Substitutions in a minibinder directed at a YbjN domain-containing protein

The starting design is a 68-residue helical minibinder set against a YbjN domain-containing protein from a Burkholderiaceae bacterium. Every structure and outcome described here is computed, and none is measured.

Target sequence: MFAGNMLEIKMKNAIRTILLSLSFLATSPVLAAVPENAAEIKAHLEFMGYEVSYFKEHMLAKHPMHPNFVLGQHASGMIVTKPFKSNAAGKQNRAKLLDIANHLNAGALAVRYYIDNENDMVVEAFYPGSYNKQSFSLFIDAFNMMQKQLEVNLKQLSGYLE

Starting binder sequence: MRDKESKIALFLFDKLGDDFDVAEAIDEMSDDPSAFDEVREYIRENADEDDLDDLLDLLAEFEAENFN

In silico complex, binder last:
């Protein structure tokens, strides 16, 4: 049973972590992690109705009415990324996917589209600078507007994306 | 996506229930090939019928990259 095996593994890893932490001297890092910004960003997304989970240095966000995404830190800001899985036709026709991505990019304002190494379409946006409550709301709203681009182009897209 | 683990994690997070520990599952699959069988069985038992084939295909791609 997956849940039973995962629980046993979690306990083994927790014991190792506790023992290693006891031997580890606490030092103040020169660059503090941004736990306060991570907590603020998570709370903000939750206020907007997202369910949020940490995954390594990223946040995973899902919402019943808006696209899901991965949020990660990048240099001076944040990147929000949404993959769309290609169907069999799209997996077999990267050239067509690239042509569609170019068309979408020509009409895009807040996001960019690219085709990744697995021939999936990816939508990505960059938030420059430190978290700010009002600008972050506008950023997420702007990212979510890519849904309208997809709706307008549904005829082309439905042949290649799931 | 440039970060394939995050792509997999997002699809799993989106389609599976709140009691599924995505980070732990990814770590176990990266270290132990037998963990893939356990995650596939969880997907078969818990994923929506409409998502099943897509999630299993995703897992097969991840398995091939880690162990081929």

The binder's first helix lies across the target's β-strands. Binder L10 rests among target L60, N68, F69, V70 and P83, while binder K7 forms salt bridges with target D116, E118 and D120. From the second helix, binder A23 and I26 reach target F55. Each design below introduces substitutions into the template, the best binder so far, and is compared with it.

(1) D18P outperforms the starting design in silico. The original aspartate, in the loop after the first helix, sits near target E51, another acid. Proline only grazes E51, and the binder shifts position. Relief of charge repulsion is a plausible cause, perhaps aided by a stiffer loop. This design becomes the template.

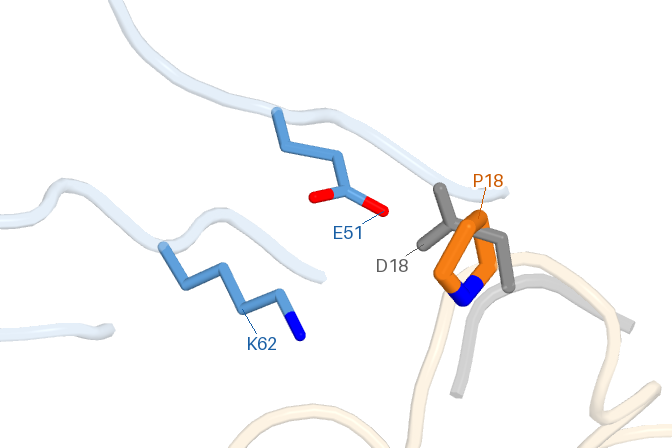
D18P beside target E51 and K62, with the old side chain in gray, the new one in orange and target residues in blue. Dashes in these pictures mark polar contacts in a single prediction; only those that persist from model to model count as bonds in the text.

(2) K7Y is disfavored by the calculation. Tyrosine lies against target T81, P83 and V122 but cannot replace the lysine's salt bridges to target D116, E118 and D120. The binder moves, and its M1 loses contact with target V70, T81 and V122. The acidic cluster appears to need a positive partner.

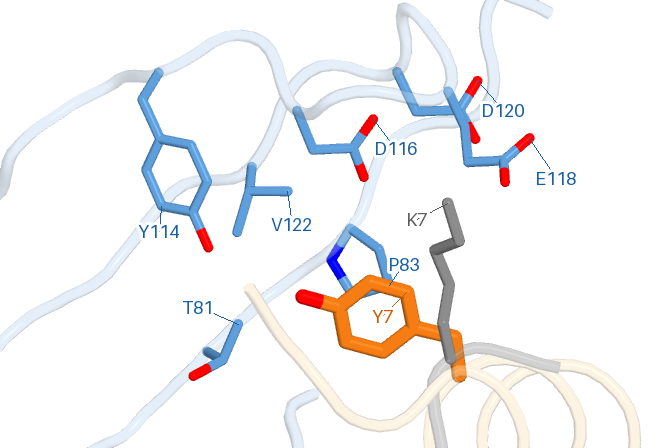
K7Y with target T81, P83, D116, E118, D120 and V122.

(3) A23I scores far below the template. Alanine and isoleucine both touch target F55 from the second helix, so the contacts do not explain the decline. A bulky, β-branched side chain may fit poorly in this space.

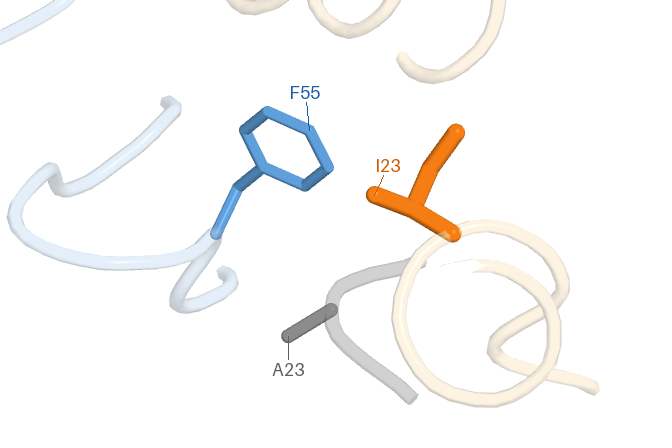
A23I next to target F55, with the old binder laid onto the new pose.

(4) F13V+E61K underperforms in silico. Binder F13 spreads over target E51, V52, S53, L60, A61 and K62, whereas valine reaches only K62 and N68 in a shifted pose. In the fourth helix, reversing the charge of binder E61 removes its salt bridge with target K85. Either loss could be responsible, and new contacts from binder F11 and D14 evidently do not compensate.

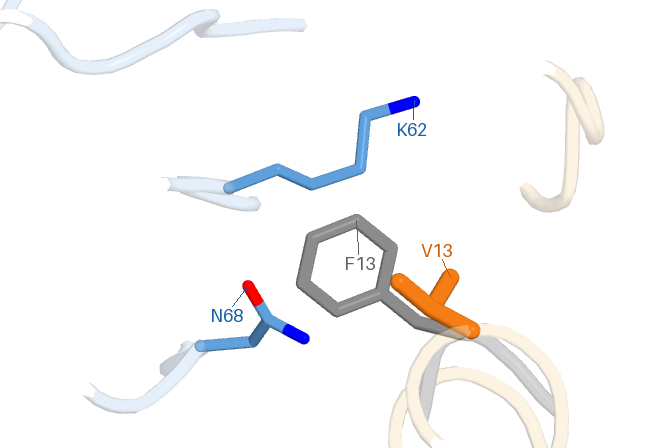
F13V with target K62 and N68, the old binder superposed on the new pose.

(5) L10F scores about level with the template. Phenylalanine keeps the leucine's contacts with target N68, F69, V70 and P83, and exchanges L60 for K82. As the binder resettles, its F11 gains target F84, but its M1 loses target V122 and its D3 loses a hydrogen bond to target H58. Gains and losses seem to cancel, and the substitution is not kept.

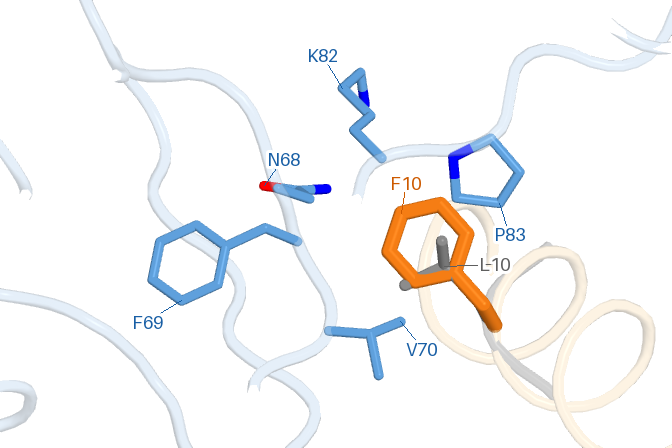
L10F among target N68, F69, V70, K82 and P83, with the old binder laid onto the new pose.

(6) L16I is expected to reduce affinity. Near the end of the first helix, the backbone of binder L16 forms a hydrogen bond with target K62. With isoleucine, only a faint contact remains. Branching close to the main chain may disturb the local helical geometry.

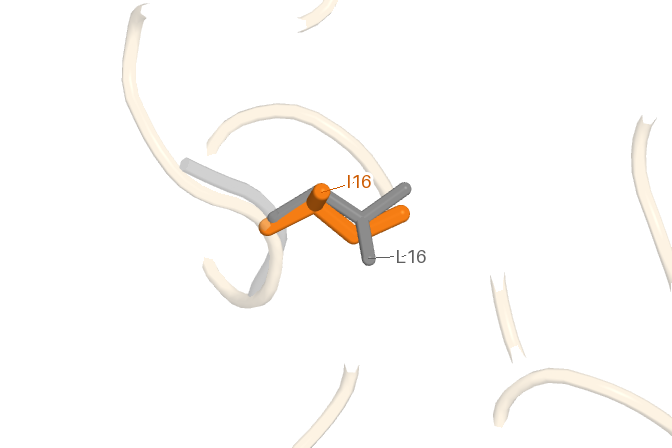
L16I, with the old binder laid onto the new pose and no target residue near enough to be drawn.

(7) With L16Q, the design scores far below the template. The backbone hydrogen bond to target K62 survives, so that bond alone cannot explain the preference for leucine. The pose changes, and binder A23 and I26 both leave target F55. Taken with L16I, this suggests that leucine helps hold the binder's helices in place, a role requiring both its shape and its nonpolar character.

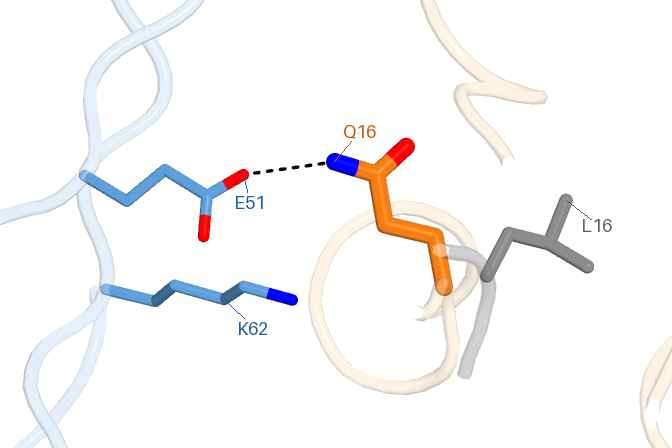
L16Q near target E51 and K62, the old binder superposed on the new pose.

(8) The calculation strongly disfavors L10R. The leucine occupies a largely nonpolar patch that includes target L60, F69, V70 and P83, and with arginine the binder cannot be placed reliably. Burying a long, charged side chain here is probably too costly.

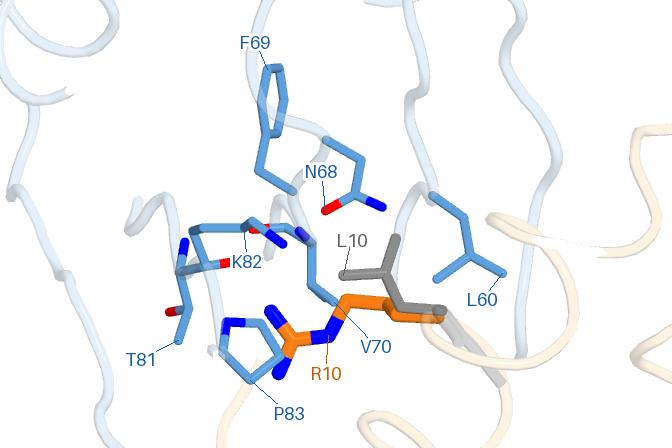
L10R laid onto the earlier design's pose, amid target L60, N68, F69, V70 and P83.

(9) F11I underperforms in silico. The phenylalanine, on the first helix, lies against target P83 and K85, but isoleucine retains only K85. Binder M1 also loses target V122 and moves its backbone hydrogen bond from target D116 to Y114. The broad ring seems better suited to covering the target's proline.

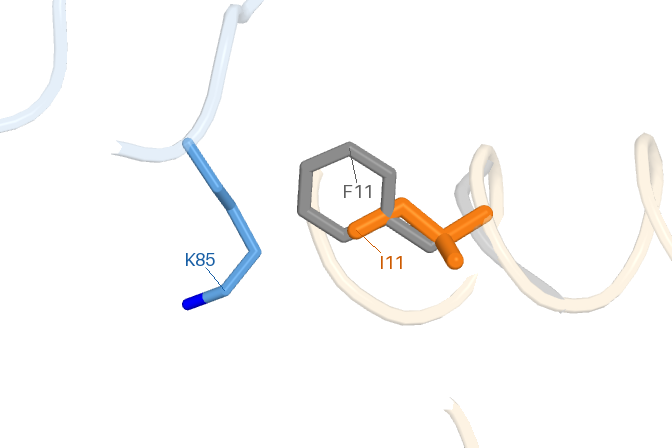
F11I beside target K85, with the old binder laid onto the new pose.

(10) R2K+S6Y is expected to reduce affinity greatly. Binder R2 pairs with target E124 while lying near the like-charged R112, and lysine finds no stable partner. At position 6, tyrosine keeps the serine's contacts with target F55 and V70 and adds a hydrogen bond to target H58. However, the binder shifts and its D3 loses H58. The ring may be too large, although the two effects cannot be separated.

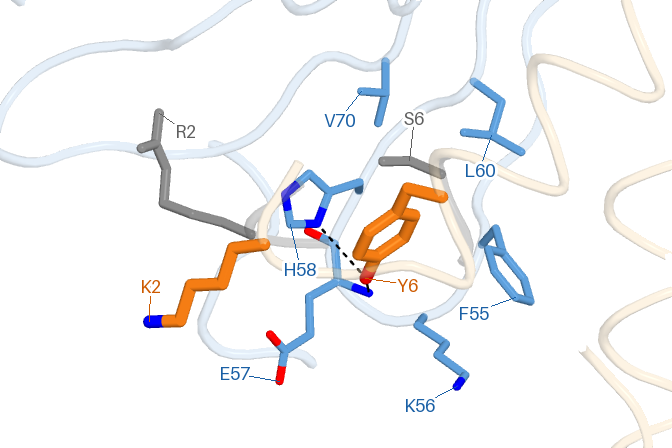
S6Y from the R2K+S6Y design near target F55, H58 and V70, the old binder superposed on the new pose.

(11) L10D scores far below the template. As with arginine, no dependable pose emerges, so there are no new contacts to interpret. Since both charges are disfavored and phenylalanine is tolerated, the patch around target V70 appears to require a hydrophobic partner.

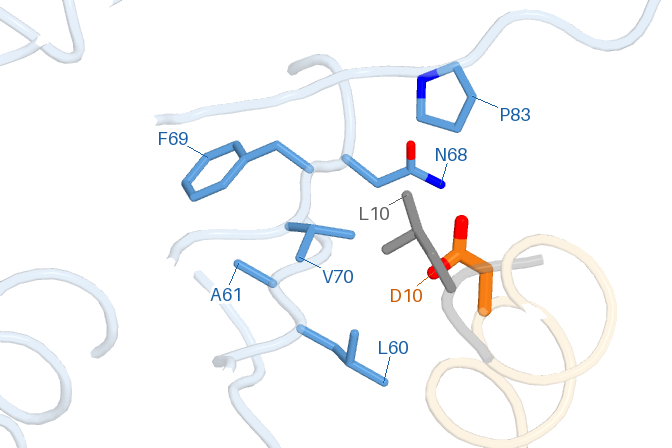
L10D laid onto the earlier design's pose, with target L60, N68, F69, V70 and P83.

(12) E5R+S6L is favored by the calculation. Arginine gives up the glutamate's salt bridge to target K56 and only brushes target F55. Leucine extends the serine's contacts with target F55 and V70 to include H58. The binder shifts, and its R2 moves away from both target R112 and E124. Better nonpolar filling at position 6 is a reasonable explanation, but neither substitution is tested alone. Both join D18P in the template.

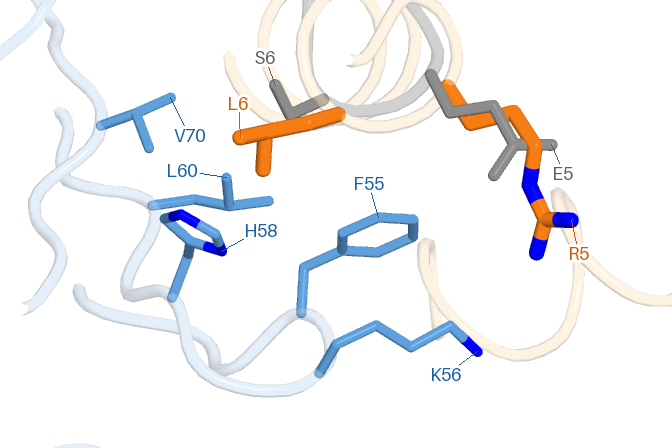
S6L and E5R with target F55, K56, H58 and V70, the old binder laid onto the new pose.

(13) M1Y+E45D underperforms the new template in silico. The N-terminal methionine nestles against target T81, P83 and V122, with backbone hydrogen bonds to target Y114 and D116. Tyrosine keeps only T81. Position 45, in the third helix, has no lasting target contact as either acid. The lost N-terminal contacts are the likelier cause, though aspartate could also weaken its helix.

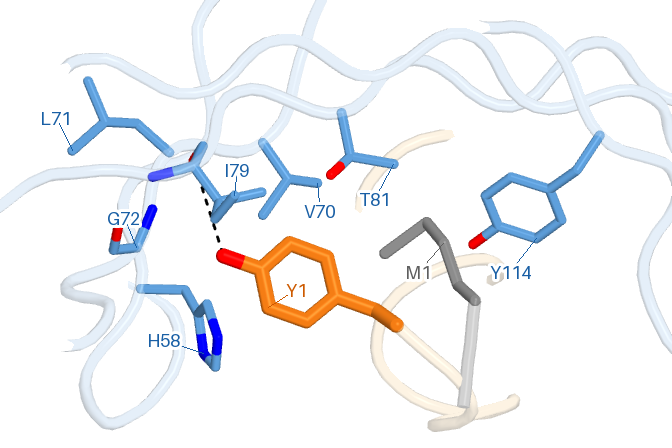
M1Y near target V70, T81 and Y114.

(14) L10F, now made alongside R5 and L6, is expected to enhance affinity. The ring again trades target L60 for K82, and binder F11 again gains target F84. This time the binder stays in place, and its D14 adds a salt bridge to target K82 and a backbone hydrogen bond to target K62. Binder F13 loses its own bond to K62 and its contacts with target E51 and V52. The contrast with design 5 suggests that the ring's value depends on how the helix is seated. L10F enters the template.

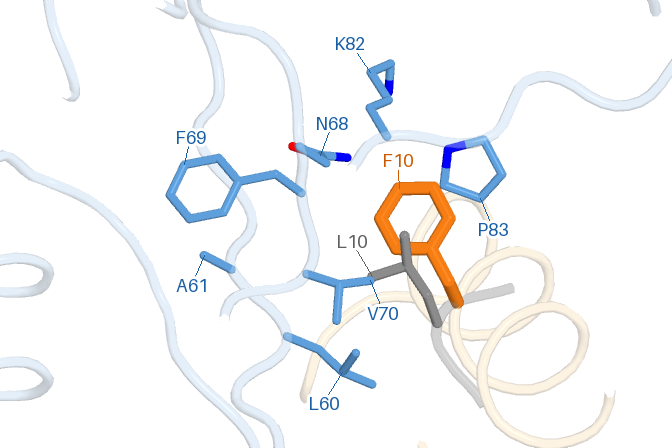
L10F among target L60, N68, F69, V70, K82 and P83.

(15) L6I is strongly disfavored by the calculation. Isoleucine touches the same target residues as leucine, namely F55, H58 and V70, yet the binder is displaced. Binder M1 loses its hydrogen bond to target Y114, binder F13 leaves target S53, and the backbone bond to target K62 reverts from binder D14 to F13. Side-chain shape, beyond hydrophobicity, appears to set the helix's position.

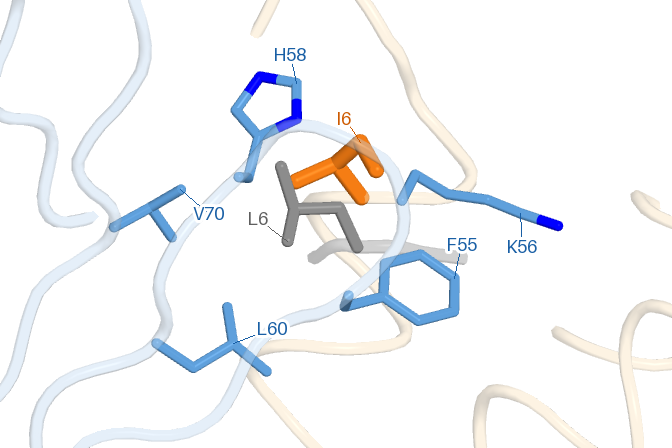
L6I with target F55, K56, H58, L60 and V70.

(16) L6I+I26R scores far below the template. Isoleucine at position 6 keeps the leucine's contacts and adds target K56. Arginine at position 26 still touches target F55, but both it and binder R5 now lie near the positive K56. Repulsion may contribute, but L6I alone is already strongly disfavored, so the arginine's share is uncertain.

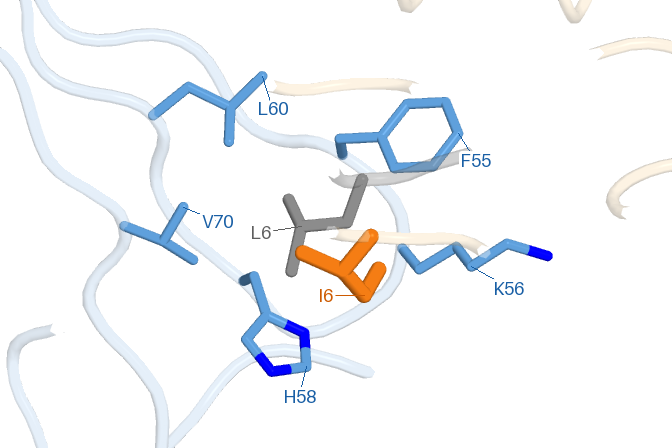
L6I from the L6I+I26R design, beside target F55, K56, H58 and V70.

The best design overall is design 14, which carries E5R+S6L+L10F+D18P. It scores far above the starting binder, and its interface is predicted with confidence.

Final binder sequence: MRDKRLKIAFFLFDKLGPDFDVAEAIDEMSDDPSAFDEVREYIRENADEDDLDDLLDLLAEFEAENFN

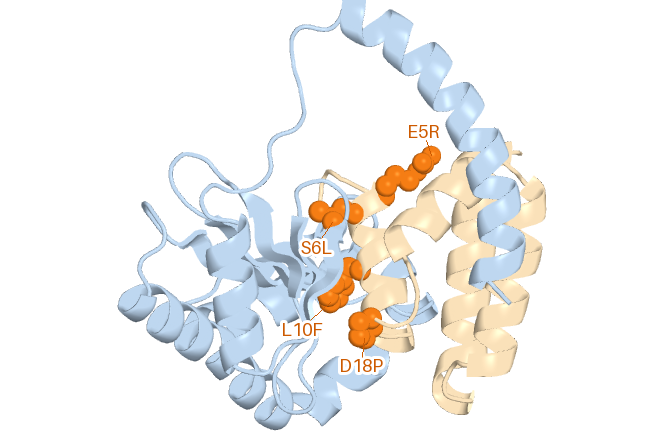
The final complex, with the target in pale blue, the binder in pale orange and side chains that differ from the start as orange spheres.

For this target, the predictions favor a helix that lays a hydrophobic face across the strands. Binder position 10 needs a large nonpolar side chain against target F69, V70 and P83, with phenylalanine preferred once R5 and L6 are present. Position 6 favors leucine against target F55, H58 and V70. Phenylalanine suits position 11, over target P83 to K85, and probably position 13, over target L60 to K62, while methionine appears to suit position 1 near target T81 and V122. Around this face, the favored design places binder K7 against target D116, E118 and D120, binder D14 against target K82, and binder E61 against target K85. Leucine at 16, proline at 18 and alanine at 23 complete the arrangement.

The predictions argue against either charge at binder position 10, loss of the positive charge at 7, glutamine at 16 and an acid at 18 beside target E51. They also disfavor isoleucine at 6, 11, 16 and 23, even where the substitution looks conservative.